# Substitutions in a nanobody against a mycobacterial haemophore

The starting design was a nanobody modelled against a helical surface of its target, a haemophore haem-binding domain-containing protein from Mycobacteriaceae.

Target sequence: MRRGMFGVPLLATTVLMSLINAPMAAAGDNDCALLLPAADQLEAVFNEIAPRGTPPWVAAQVRAPLSPLHNLSSPPGIDLRIRSNMVASQIDNGDPYRPATPERLASDLAKARDLLVAVREWCAP

Starting nanobody: QLQLVESGGGLVQAGGSMRLSCAASRNVDIPVMGWHRQAPGKQRELVAKIVNRYPSYADSVKGRFTISRDNTKNTVYLQMNSLKVEDTAVYYCAARIRGESETYWGQGTQVTVSS

Here is the predicted structure of the unmutated complex.
Amino acid sequence: MRRGMFGVPLLATTVLMSLINAPMAAAGDNDCALLLPAADQLEAVFNEIAPRGTPPWVAAQVRAPLSPLHNLSSPPGIDLRIRSNMVASQIDNGDPYRPATPERLASDLAKARDLLVAVREWCAP
Amino acid sequence: QLQLVESGGGLVQAGGSMRLSCAASRNVDIPVMGWHRQAPGKQRELVAKIVNRYPSYADSVKGRFTISRDNTKNTVYLQMNSLKVEDTAVYYCAARIRGESETYWGQGTQVTVSS
């Protein structure tokens, strides 16, 4: 008789996920607990970027998910942080050595999206 | 739907070298390729994987094994140097196609390291 499962308060909670989804850093690298939430936030912001018409304040929305990403040791995580900063600078023209153009923004954005995939695969169980 | 064909493998003396190859049957985007191994009576374990251009290795093979890929041929390689008897196993190629959660497996190739 399966008593524990019926008497368990899990019925009230959608989410096994409240504990299981505490992304237990089990996904293959120390950095993944920081990287996976940042990747989700970055993907959402990247979906709002139009290379020929993104307002400059979107650059701050790209940079915000990067603030916890310091002292990373995972190579794709480091590259994601760097490339995402380059995307932000192409939006607000914040790098005088790389003037913002729609072509550079499109190229940097494509590379950043590939790095999101790489980070997720790197961190996959 | 994706077929992985391994080659290489066989018998080698301890301290020797061997190179495994694995070719994918279709020209599709495969961000993850890698190698697992299974010794008799043991569970299959990850040996090395390469995510786009980022390799990673199990601790037991770091410094001895090198994974690489040729994207123009959808082929992954495992260069195995300084082989030990403990490396004896069936080696399986693995791949994941972009956007899919499923892992595709090769048929396996035997590597036997004799002392």

Every structure and outcome here came from computation, with nothing measured in an assay. Residues are numbered sequentially along each chain, without an antibody numbering scheme.

The nanobody leaned mostly on CDR2. Its Y54 lay against target residues P75, P76, D79, L115, A118 and W122 and hydrogen-bonded to D79, which also formed a salt bridge with binder R53. Binder V51 rested on target A118 and E121, and binder S56 on target W122. The target's E121 also met the binder's V32 in CDR1, K49 through a backbone hydrogen bond, and R96 in CDR3 through a salt bridge.

Each design was built on the baseline, the best design so far, and compared with it. All substitutions were in the binder.

## Y54L

The CDR2 substitution Y54L was predicted to impair binding severely. The nanobody could no longer be placed reliably, so its new contacts are unknown. Leucine is hydrophobic, but probably could not replace the broad, flat ring lying against the target's prolines and their neighbours.

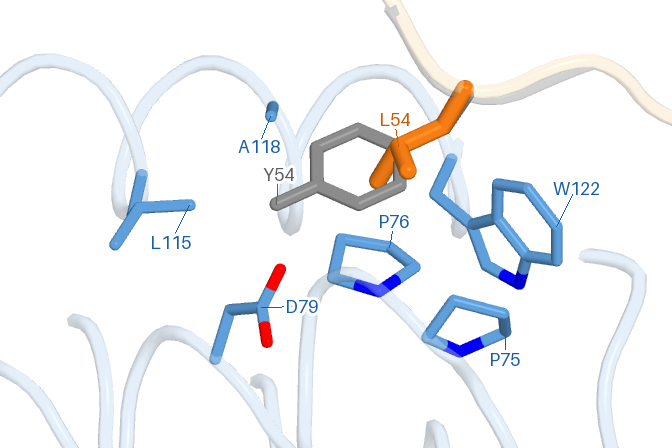
Y54L laid onto the earlier pose, with the old side chain in gray, the new one in orange, and target P75, P76, D79, L115, A118 and W122 in blue. The close-ups each come from a single predicted structure, whose polar contacts are dashed; the text counts only contacts that most of the models share.

## P31I

In CDR1, P31I was predicted to improve binding and entered the baseline. Proline had made no consistent contact, whereas isoleucine reached target V117 and E121, although binder V32 lost touch with E121. The branched hydrocarbon plausibly suited both the valine and the nonpolar stem of the glutamate.

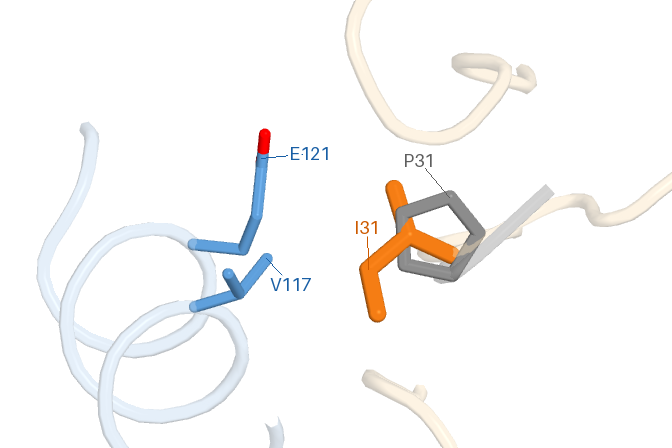
P31I beside target V117 and E121.

## V51K

The calculation strongly disfavored V51K in CDR2. Valine had nestled against target A118, E121 and W122, and the lysine design had no dependable placement. Despite the nearby glutamate, this spot may be too tight and nonpolar for a long, charged side chain.

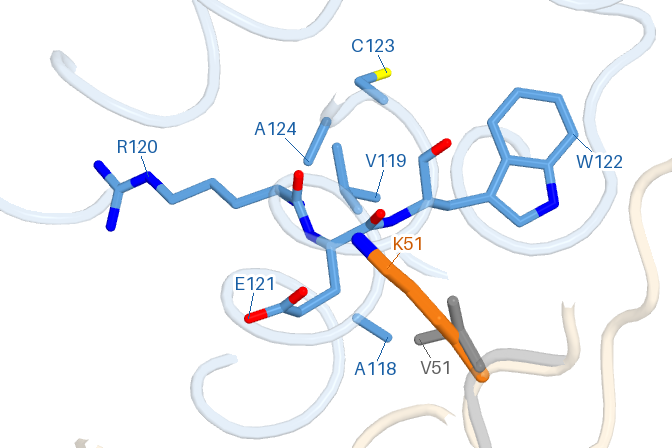
V51K laid onto the earlier pose, near target A118, E121 and W122.

## Y54R and R96Y

Together, Y54R and R96Y were predicted to destabilize the complex greatly. They removed the ring beside target P75 and P76 and the CDR3 charge paired with target E121. No trustworthy arrangement emerged, and the damage cannot be divided between the substitutions.

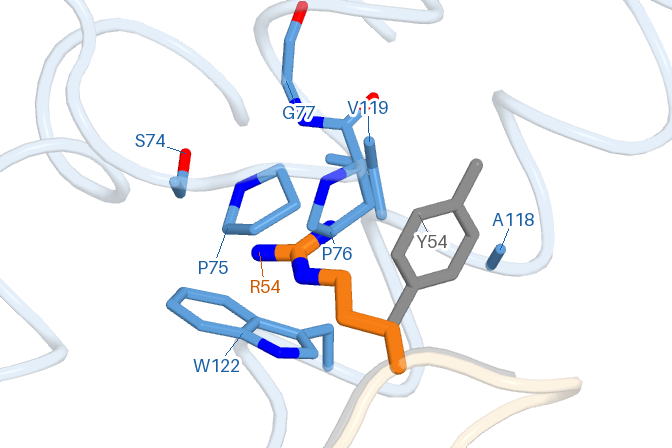
Y54R laid onto the earlier pose, near target P75, P76, A118 and W122.

## R98L

R98L, in CDR3, was predicted to impair binding. In the P31I baseline, arginine formed a salt bridge with target D114, while leucine only grazed target V117. The design apparently gave up a charge pair for very little hydrophobic contact.

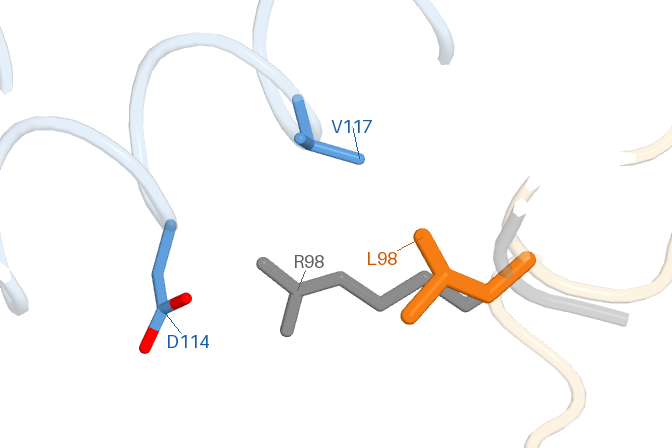
R98L with target D114 and V117.

## Y54V and S56M

The CDR2 pair Y54V and S56M was heavily disfavored by the calculation. The nanobody shifted, valine reached only target P75 and W122, and binder R53 lost its salt bridge to target D79. Methionine lay against W122, as serine had. Losing the ring is a likely cause, given Y54L, though neither substitution was tried alone.

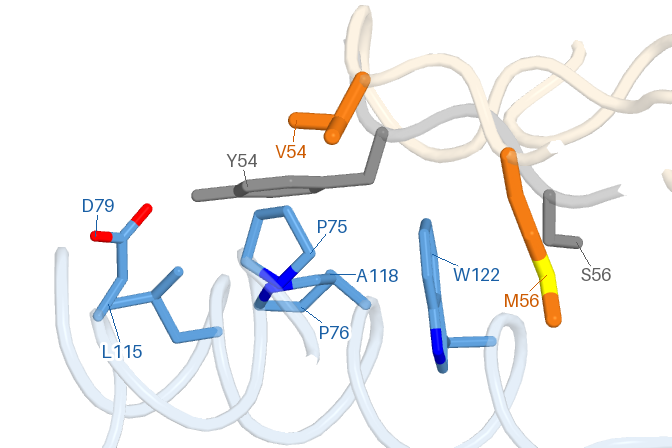
Y54V and S56M with target P75, P76, D79, L115, A118 and W122.

## N52D and E102P

Combining N52D in CDR2 with E102P in CDR3 was predicted to stabilize the complex, and both joined P31I in the baseline. Asparagine had brushed target A118, and aspartate brushed target D114 as well. Position 102 had no lasting contact before or after. Meanwhile, binder I31 lost contact with target E121, and binder Y54 with target A118. These contacts do not explain the gain, and neither substitution can take the credit alone.

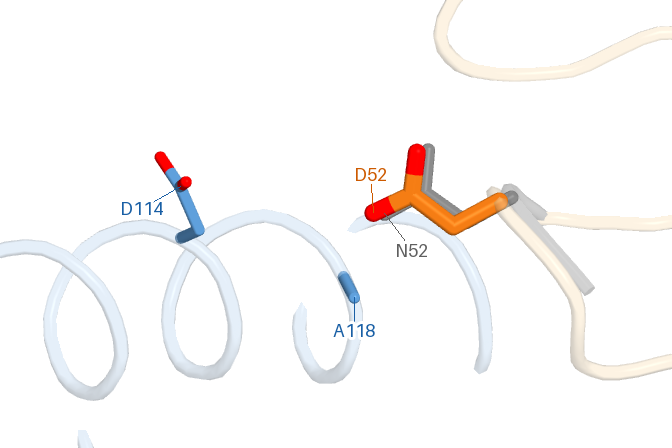
N52D near target D114 and A118.

## Y54K

With Y54K, predicted binding fell sharply. Tyrosine had been touching target P75, P76, D79, L115 and W122, but the lysine design could not be positioned with any certainty. A possible charge pair with D79 was seemingly no substitute for an aromatic surface.

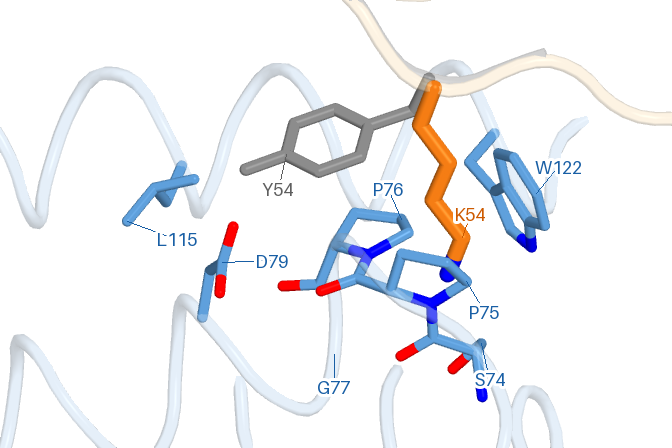
Y54K laid onto the earlier pose, near target P75, P76, D79, L115 and W122.

## Y54E and R96L

The design carrying Y54E and R96L was strongly disfavored by the calculation, which left its placement unresolved. It traded the ring for a negative charge near target D79 and removed the salt bridge to target E121. Either change could have hurt.

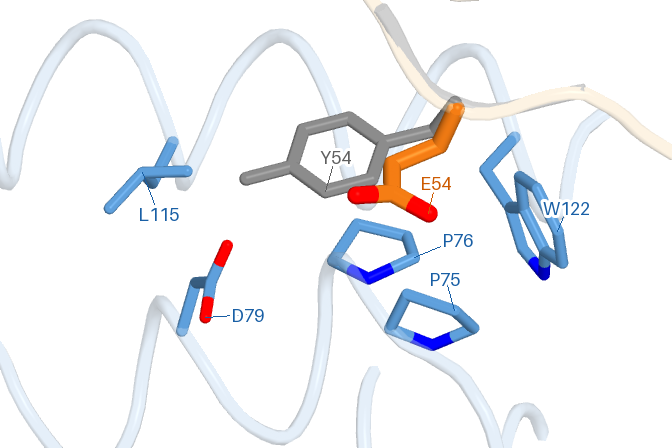
Y54E laid onto the earlier pose, among target P75, P76, D79, L115 and W122.

## S56K

The calculation favored S56K in CDR2, and it was carried forward. Serine had simply rested against target W122. Lysine kept that contact, hydrogen-bonded to the W122 backbone and formed a salt bridge with target D29. Its long stem probably let it lie along the tryptophan while delivering a charge to the aspartate. Binder I31 and V32 also regained contact with target E121, and binder Y54 with target A118.

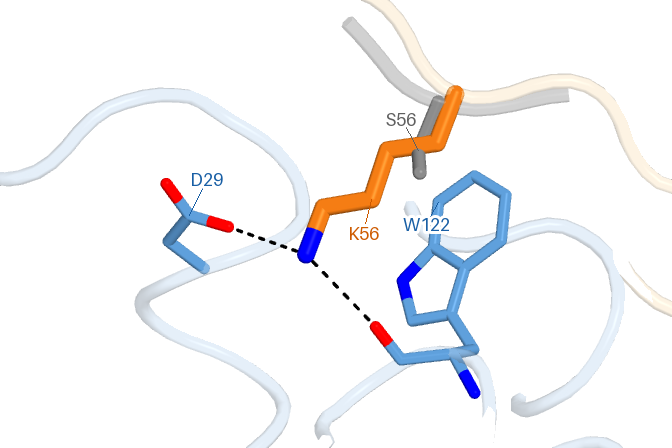
S56K with target D29 and W122.

## K56Y

K56Y left predicted binding about the same, so the baseline kept lysine. Tyrosine stayed against target W122 but exchanged lysine's polar interactions for contact with target A27 and a hydrogen bond to its backbone. Binder Y54 slipped away from target A118. The gains and losses appear to have balanced.

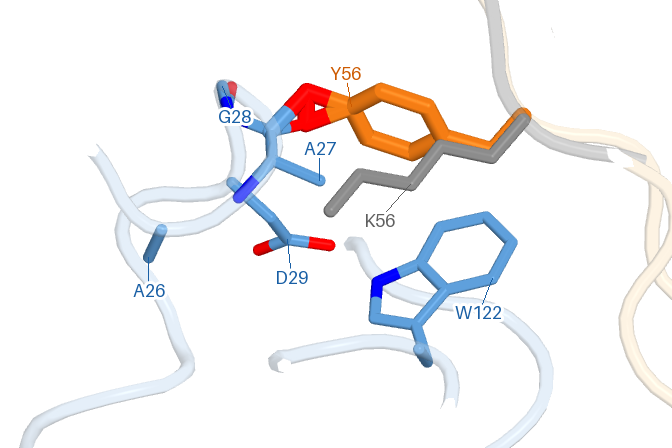
K56Y near target A27, D29 and W122.

## E100Q

The calculation was essentially indifferent to E100Q in CDR3, and it was not kept. Neither glutamate nor glutamine engaged the target consistently, which may be why removing the charge mattered so little.

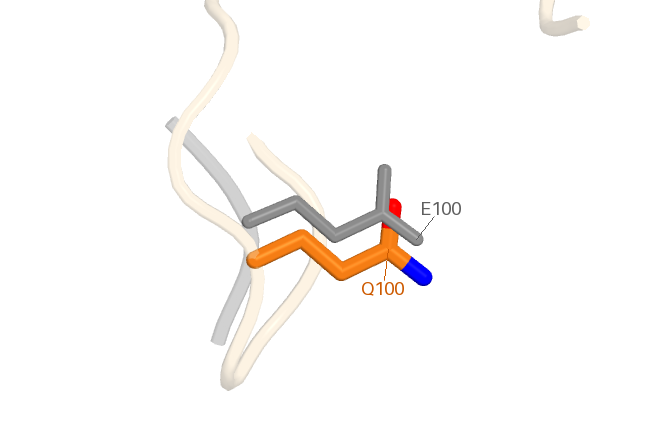
E100Q, with no target residue close enough to draw.

## K49Y

K49Y, in CDR2, was predicted to destabilize the complex severely. Lysine had hydrogen-bonded to the backbone of target E121 and A124 and leaned on W122. In a shifted pose, tyrosine instead met target L36, C123, A124 and P125 and bonded to the R120 backbone. Binder I31 lost contact with target V117, and binder Y54 lost its packing against target D79 and A118. Accommodating the ring seems to have pulled the rest of the interface out of register.

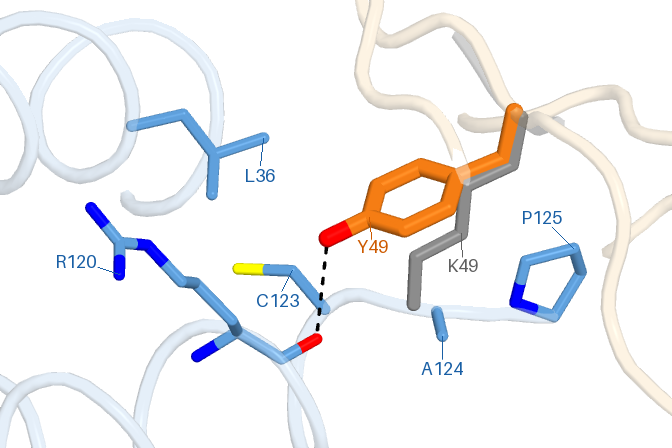
K49Y with the old binder laid onto the new pose, near target L36, R120, C123, A124 and P125.

## Y54F

Predicted binding held roughly steady with Y54F, and tyrosine stayed in the baseline. Phenylalanine still lay against target P75, P76, D79, L115 and A118, without the D79 hydrogen bond or the W122 contact. Since it lacks only tyrosine's hydroxyl, the ring probably supplied most of this position's value.

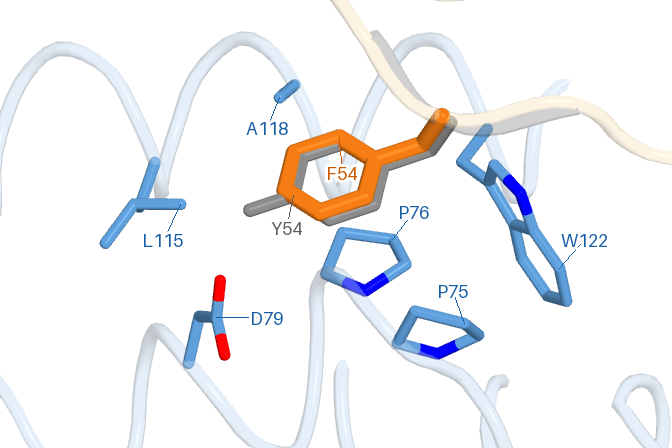
Y54F among target P75, P76, D79, L115, A118 and W122.

## Y54L on the updated baseline

Tried on this later baseline, Y54L was predicted to impair binding greatly. This time contacts could be read: leucine kept target P75, P76 and W122 but lost D79, L115 and A118. Binder R53 also lost its salt bridge to D79, suggesting that the ring helped hold its neighbour in place.

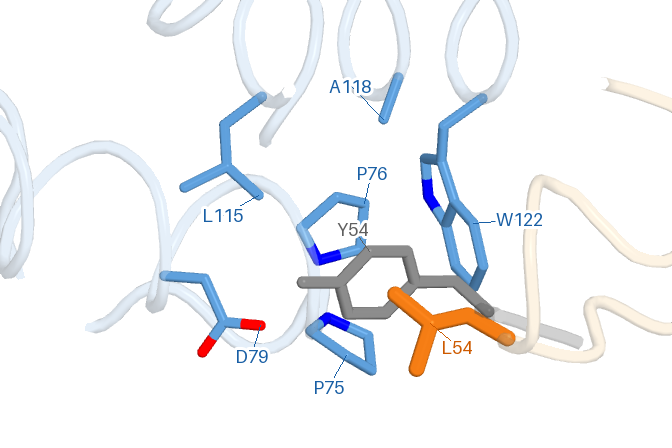
Y54L with target P75, P76, D79, L115, A118 and W122.

## Y54E

On its own, Y54E was strongly disfavored by the calculation. Of tyrosine's target partners, glutamate retained only P75 and W122, and the bridge between binder R53 and target D79 broke. Repulsion from D79 may have compounded the loss of the ring. Y54E was thus damaging even without R96L.

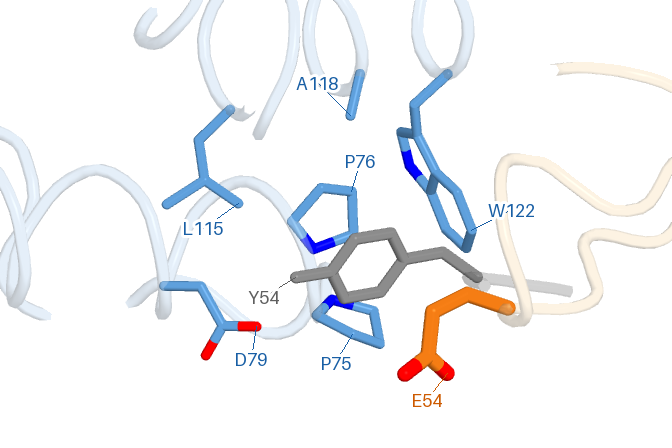
Y54E with target P75, P76, D79, L115, A118 and W122.

## The final design: P31I, N52D, S56K and E102P

The best design carried P31I, N52D, S56K and E102P. It was predicted to bind far better than the starting nanobody, and its interface was modelled with confidence.

Final nanobody: QLQLVESGGGLVQAGGSMRLSCAASRNVDIIVMGWHRQAPGKQRELVAKIVDRYPKYADSVKGRFTISRDNTKNTVYLQMNSLKVEDTAVYYCAARIRGESPTYWGQGTQVTVSS

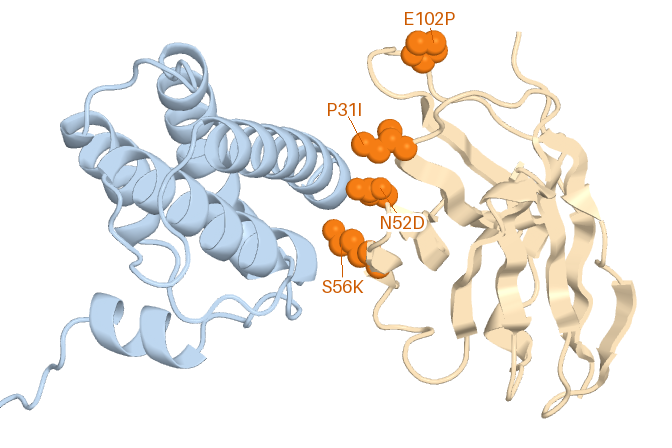
The final complex, with the target in pale blue, the binder in pale orange and the side chains that differ from the start as orange spheres.

## What this target wants from a binder

Above all, the predictions favor an aromatic ring at binder position 54, against target P75, P76, D79, L115 and A118. Tyrosine and phenylalanine served about equally, while every design with an aliphatic or charged residue there fared far worse. They also favor branched hydrophobic side chains at binder position 31, facing target V117 and E121, and at 51, facing target A118 and E121.

Around that core, the favored designs met the target's acids with positive charges: binder R53 with D79, R96 with E121 and K56 with D29. Of these, only K56 was substituted alone, and tyrosine did about as well there. Binder R98 was preferred to leucine, although its bridge to target D114 was not among the final contacts.

The predictions argue against adding positive charge indiscriminately, since lysine was costly at 51 and 54. They also favor keeping the binder's K49, with its hydrogen bonds to the target backbone, over a bulky tyrosine that makes new contacts but moves the nanobody.